# Designing a minibinder for a cyanobacterial protein E-like domain

How can a binder cover a surface that mixes exposed backbone, nonpolar side chains and charges of both signs, when every polar group it buries needs a partner in place of water? That is the problem posed by this site on a surface-adhesin protein E-like domain-containing protein from Cyanobacteriota. All structures and outcomes here are model predictions, not experimental results.

Target sequence: MTATRKALYGFLVFFALTLSACAQTTSTPEASGEWIPVGETKDKNIISIDTGKYSKKDKTATVWVRVDYTTQSKPTVNAIQFYGKFDCDRETYQIERKMQLGLQGETLHDEIIKMESQKPPSDSTEGVVLERVCFENKAGNRF

Starting binder: DEVYPYDRSRRNPEFRPRIRARIFARRLRLARSPAQADAILRDFEKALRRAMRAAAGASRRRARRLRAVYLYYYRRMVRLYRERLRRLSQ

In silico complex, binder last:
């Protein structure tokens, strides 16, 4: 199992256990659909952020992140989406909500996440997004 | 989970439509019915229309260039859509 697959797989298993323990309502904005691609995995999956619902206040950034599959490995899933809260000073993240989208964009899974802040590896999905939204964001035409 | 960030793609007007076409091409290849393929093509068209609205403030020349690029990828996606419908009918 590749490092990309292993991290994503382990992340999903961990969240499944935590979701069973938490039943909380959180208020997250709906994604705007203004997806800007920011990177791709070794397996050619596309990582995008929703710039229409992006927010950065002081040292905290919040944004929807989407990973679109471009190969065969998940034939019933088009993408996953998660709402991330990024602390730009500590360089940590929390995921507050996670969704799985089917082949027609239908919601297959939609979970509220409660997790402790974590420091992402620099070459992970969360790490690349953290770098982009905290340190590479220039006004106007970046992303 | 080795991720390669995009840097230069911000300056190439064909990059974003190409990425969207890669994503939607997979969806078309996996469509199990004409109705699913129709919905996928409609969603791609909505994404292109949104991109055209976002470019509304650009110069006339730039807007024309962007529209031409997006129409090129729309036509390619229609070809993939027709191919998928043909295979679903076999």

Each round makes replacements in the reference, the best binder so far, beginning with the starting design.

## Round 1

Problem: Does I to R at position 23 outperform the reference in predicted binding?

Solution: No, it underperforms badly. Binder I23 rests against target I46 and D68, whereas the variant cannot be placed reliably. A long, charged side chain probably fits this spot poorly, despite the neighbouring acid.

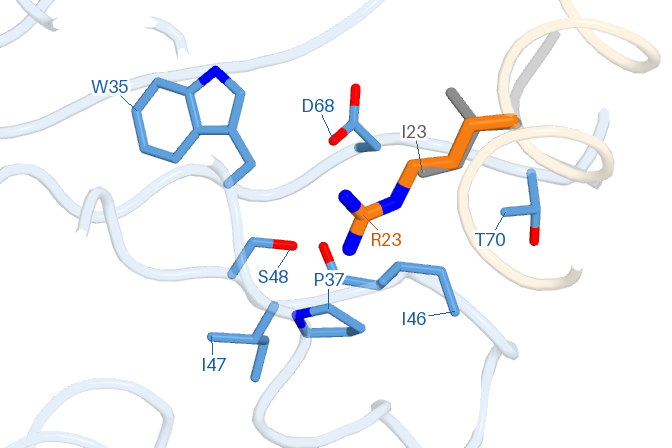
I to R at position 23, overlaid on the reference pose near target I46 and D68, with the old side chain gray, the new one orange and target residues blue. Each close-up shows one of several predicted models, with close polar atoms joined by dashes; the text counts only contacts that most of the models share.

## Round 2

Problem: Tighter or looser predicted binding after Y to W at position 6 and R to F at position 10?

Solution: Looser. Binder W6 still covers target P37 through E40 and reaches I46, but loses tyrosine's hydrogen bonds to target E40 and R132. Binder F10 newly meets target I36, V38 and R132. The added nonpolar contact may not repay the lost bonds, though neither replacement is isolated.

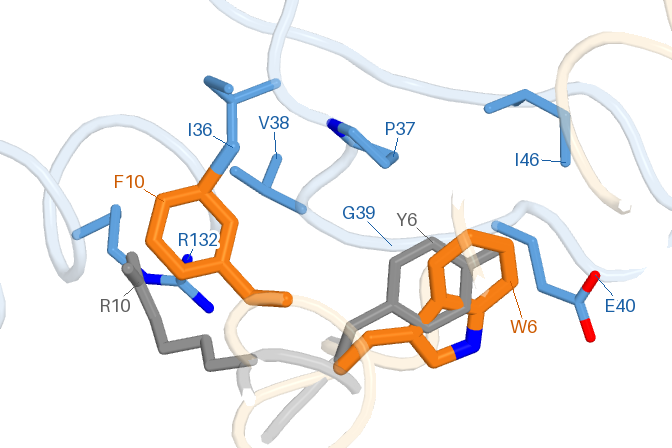
Y to W at position 6 and R to F at position 10, beside target V38, E40 and R132.

## Round 3

Problem: How do Y to N at position 6 and R to K at position 26 affect the modelled bound state?

Solution: It is greatly destabilised, with no dependable pose. Asparagine lacks the ring that binder Y6 lays across the target strand. Lysine keeps the charge of binder R26 but lacks its guanidinium group, well suited to bonding with the target backbone at T71, K74 and V77. Either loss could matter.

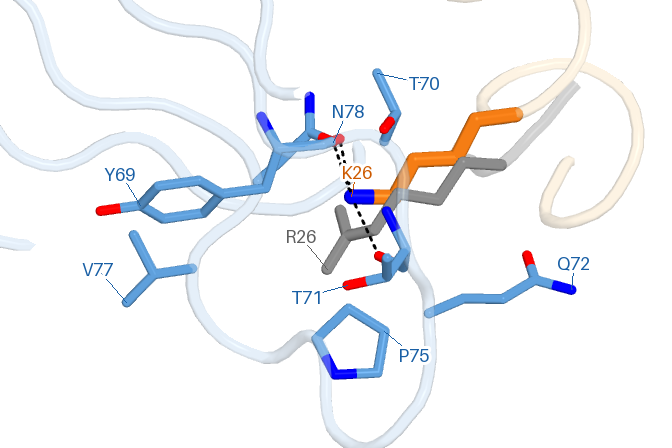
R to K at position 26, near target T71 and V77.

## Round 4

Problem: Is D to N at position 1 with R to D at position 26 predicted to beat the reference?

Solution: No, it falls far short, and its placement is uncertain. Binder D1 only grazes the target, so suspicion falls on position 26, where a short acid cannot donate arginine's hydrogen bonds.

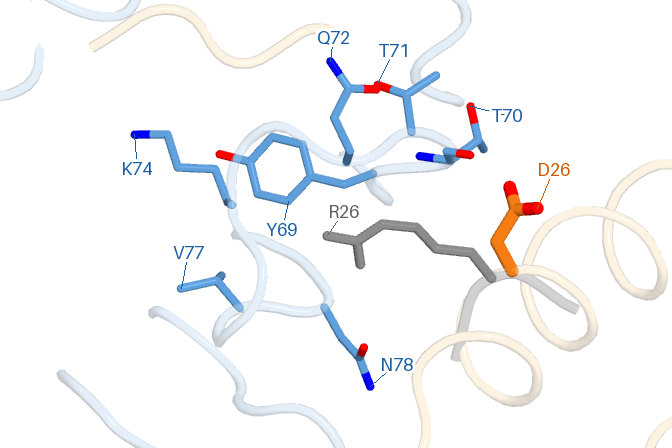
R to D at position 26, overlaid on the reference pose near target T71, K74 and V77.

## Round 5

Problem: Is binding expected to tighten or loosen after R to T at position 10?

Solution: Neither, really. Both side chains lack a lasting target contact, which probably explains the indifference. The binder keeps R10.

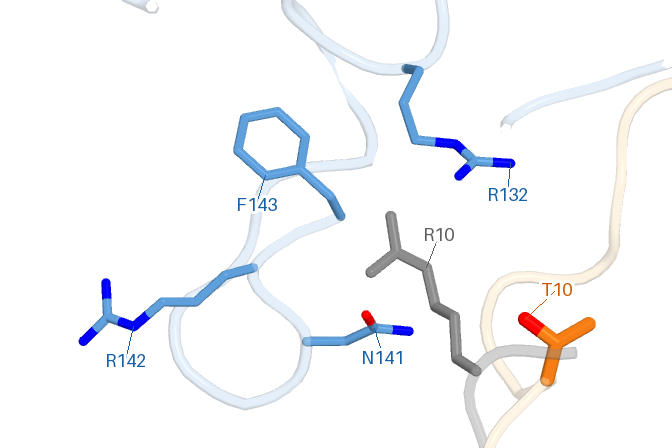
R to T at position 10, with target R132 and F143.

## Round 6

Problem: What do Y to R at position 4 and R to E at position 16 do to the computed bound state?

Solution: They stabilise it, and both enter the reference. Binder R4 retains the backbone hydrogen bond to target E40 but gives up tyrosine's contact with target K42. Binder E16 stays against target P37 and leaves I36. Elsewhere, binder R8 reaches target F143, and binder R22 bonds to the target backbone at K44. This round cannot divide the credit.

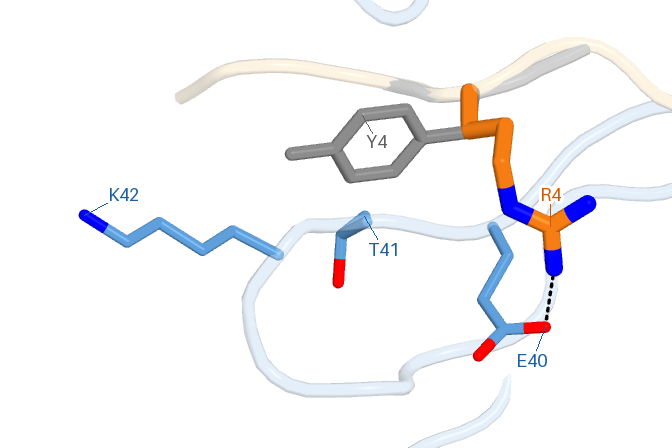
Y to R at position 4, beside target E40 and K42.

## Round 7

Problem: Does R to I at position 27 with R to E at position 29 improve predicted binding?

Solution: No, it is far worse. Binder I27 removes a positive charge near target R66 and still touches target N78, but cannot hydrogen-bond to it as arginine does. Position 29 only brushes target Q72 either way. The lost bond or the more negative charge may be responsible.

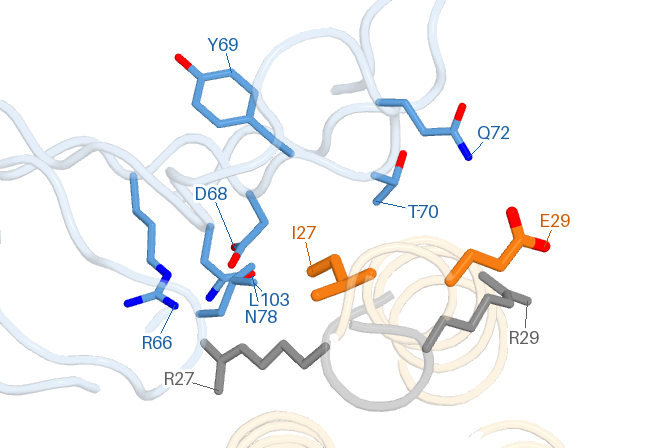
R to I at position 27 and R to E at position 29, near target R66, Q72 and N78.

## Round 8

Problem: Tighter or looser modelled binding after A to R at position 54?

Solution: Tighter, so the reference takes R54. Alanine makes no sustained contact, while arginine forms a salt bridge with target E34, bonds to the W35 backbone and lies against I36. Binder R50 now also pairs with target E34. Length and positive charge both appear to suit this acidic edge.

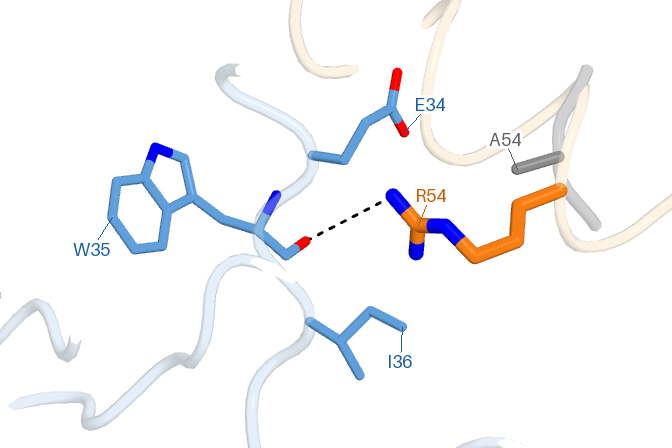
A to R at position 54, beside target E34, W35 and I36.

## Round 9

Problem: How does V to H at position 3 affect the predicted bound state?

Solution: It is strongly destabilised. Binder V3 nestles among target G39, T41, I47, D123, S124 and V128. Histidine adds hydrogen bonds to target K42 and T125 but loses G39, I47 and V128. A compact nonpolar fit seems worth more here than extra polar bonds.

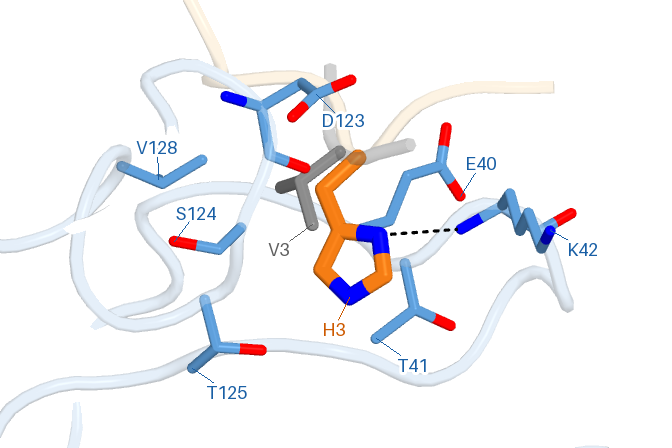
V to H at position 3, among target T41, D123, T125 and V128.

## Round 10

Problem: Is E to K at position 16 expected to outperform the reference?

Solution: No, it underperforms by a wide margin. Binder K16 keeps target P37 and adds I36, yet binder R50 loses its hold on target G33 and E34. Another positive charge may unsettle the binder's arginine-rich face.

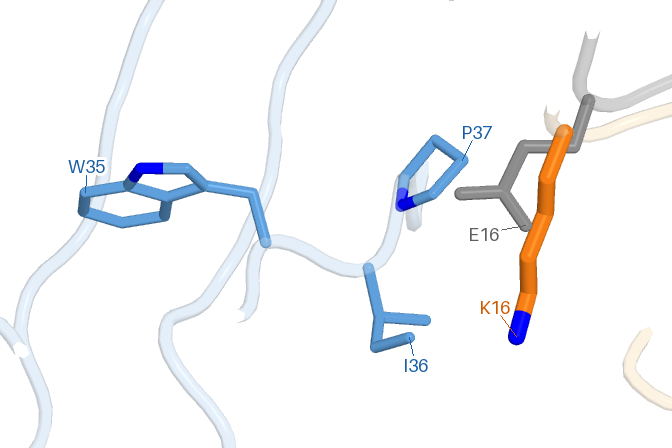
E to K at position 16, near target I36 and P37.

## Round 11

Problem: Tighter or looser predicted binding after V to H at position 3 and R to H at position 20?

Solution: Much looser. Binder H3 again misses target I47 and V128, and binder H20 drops arginine's bond to the target W35 backbone. Since H3 alone is already very costly, little can be concluded about position 20.

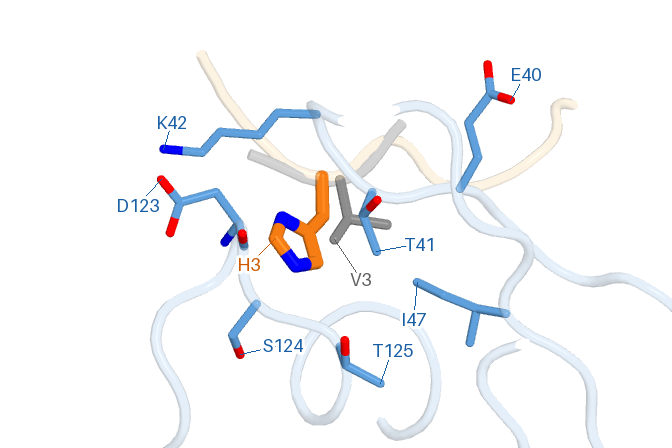
V to H at position 3, near target T41, I47 and D123.

## Round 12

Problem: What is the impact of R to S at position 22 and R to K at position 54 on the modelled complex?

Solution: It is sharply destabilised. Binder S22 gives up the salt bridge to target E40 and the bond to the K44 backbone. Binder K54 only skims target E34, losing W35 and I36. Charge alone apparently does not reproduce arginine's contacts at position 54, although either replacement could cause the decline.

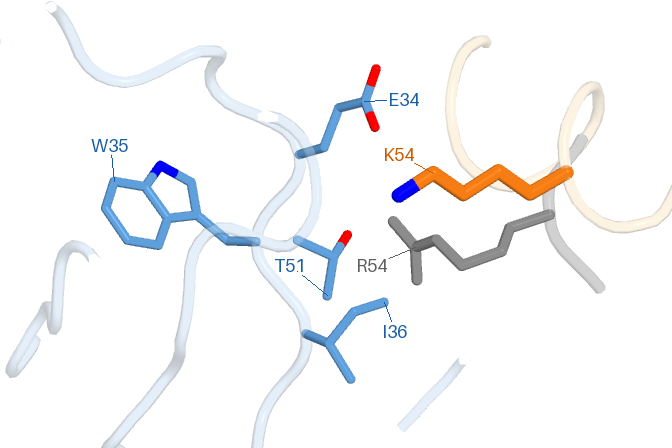
R to K at position 54, beside target E34, W35 and I36.

## Round 13

Problem: Does E to R at position 16 surpass the reference in computed binding?

Solution: No, it trails far behind. Contact with target P37 persists, but binder R50 loses its salt bridge to target E34, and binder R54 its bond to target W35. Together with the lysine result, this suggests that positive charge at position 16 is unfavourable and that E16 contributes to the gain in round 6.

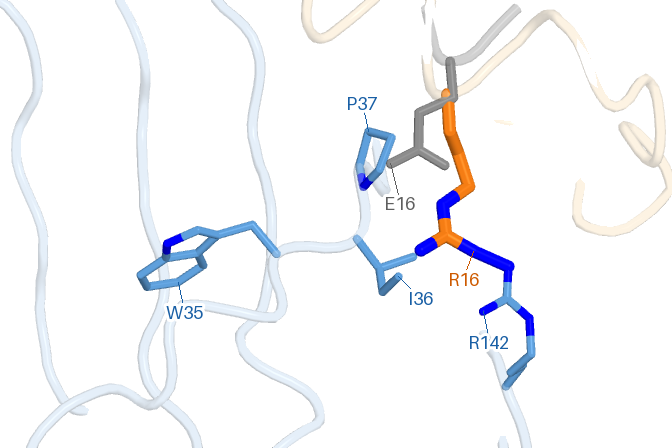
E to R at position 16, near target W35 and P37.

## Round 14

Problem: Is binding predicted to be tighter or looser after R to L at position 20 and R to Q at position 32?

Solution: Tighter, and both are carried forward. Binder L20 loses the bond to the target W35 backbone, and binder Q32 loses a faint contact with target T76. The contacts do not explain the gain, though less crowding of positive charge on the binder might.

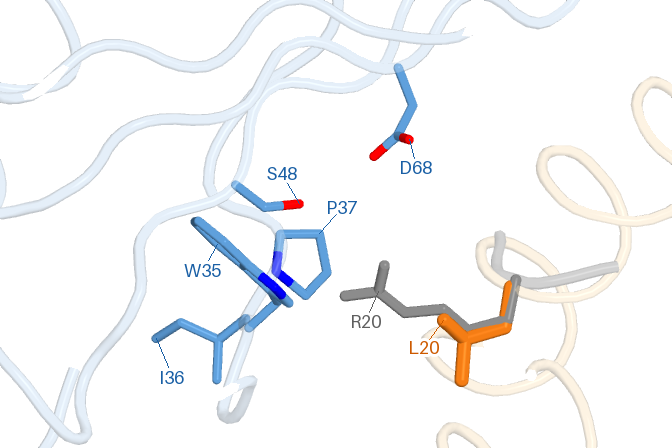
R to L at position 20, with target W35 and P37.

## Round 15

Problem: How does the computed bound state respond to Y to R at position 6 and R to E at position 8?

Solution: It is heavily destabilised. Binder R6 holds only target V38, losing tyrosine's broad coverage and its bonds to target E40 and R132. Binder E8 abandons arginine's contacts with target R132, R142 and F143. Both losses plausibly loosen the binder's opening loop.

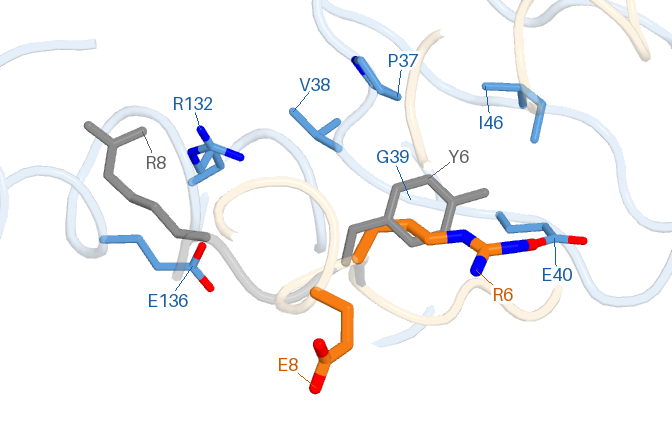
Y to R at position 6 and R to E at position 8, near target V38, E40 and R132.

## Round 16

Problem: Does I to Y at position 23 outdo the reference in predicted binding?

Solution: No, it does far worse, yielding no trustworthy pose. As with arginine, a larger side chain probably crowds the space that isoleucine fills against target I46 and D68.

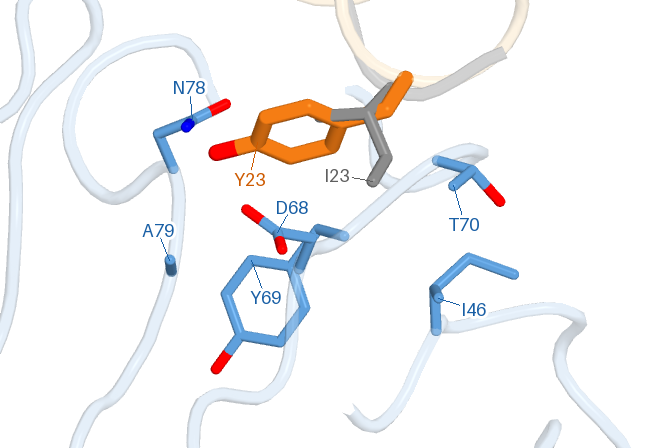
I to Y at position 23, overlaid on the reference pose near target I46 and D68.

## Round 17

Problem: Tighter or looser expected binding after R to L at position 29?

Solution: About the same. Neither side chain engages the target consistently, so there is probably little to gain or lose. The binder keeps R29.

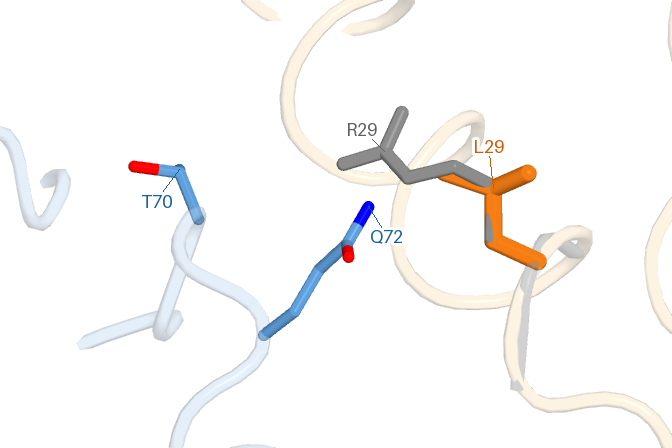
R to L at position 29, with target T70 and Q72.

## Round 18

Problem: What do R to N at position 4 and R to E at position 26 do to the predicted bound state?

Solution: They destabilise it severely, and the binder shifts. Binder N4 keeps the backbone bond to target E40 but loses the salt bridge that R4 makes in this reference. Binder E26 forfeits all of arginine's contacts, including bonds to target Q72, K74, V77 and N78. Backbone carbonyls there probably need a donor, although position 4 may share the cost.

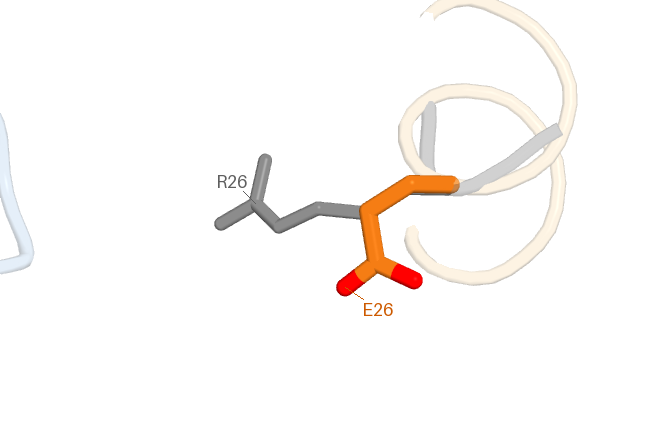
R to E at position 26, with the old binder overlaid on the new pose and no target residue near enough to draw.

## What this target wants

The best design comes from round 14 and carries binder R4, E16, L20, Q32 and R54. It is predicted to bind far better than the start, with a confidently modelled interface.

Final binder: DEVRPYDRSRRNPEFEPRILARIFARRLRLAQSPAQADAILRDFEKALRRAMRRAAGASRRRARRLRAVYLYYYRRMVRLYRERLRRLSQ

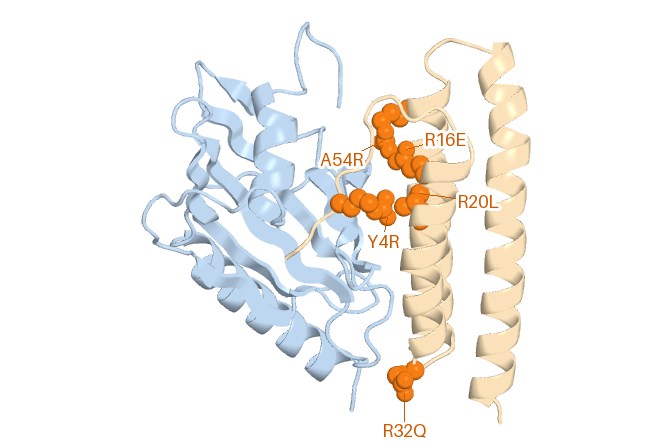
The final complex, with the target pale blue, the binder pale orange and side chains that differ from the start as orange spheres.

The predictions favor compact, branched nonpolar side chains at binder position 3, against target I47 and V128, and position 23, against target I46. They favor tyrosine at binder position 6, whose ring covers the target strand while the residue hydrogen-bonds to target E40 and R132.

Arginine is favored where it reaches target acids, backbone or polar side chains. The clearest case is binder R54 at target E34 and W35. Binder R26 along the target's T70 to N78 stretch, R4 and R22 at target E40, R27 at target N78 and R8 at target R142 and F143 also look worth keeping, although these positions, like position 6, change only in pairs.

The predictions disfavor larger polar side chains at binder positions 3 and 23, and positive charge at position 16, where glutamate does best. Binder positions 10 and 29 tolerate threonine and leucine respectively, and positions 20 and 32 do not need arginine.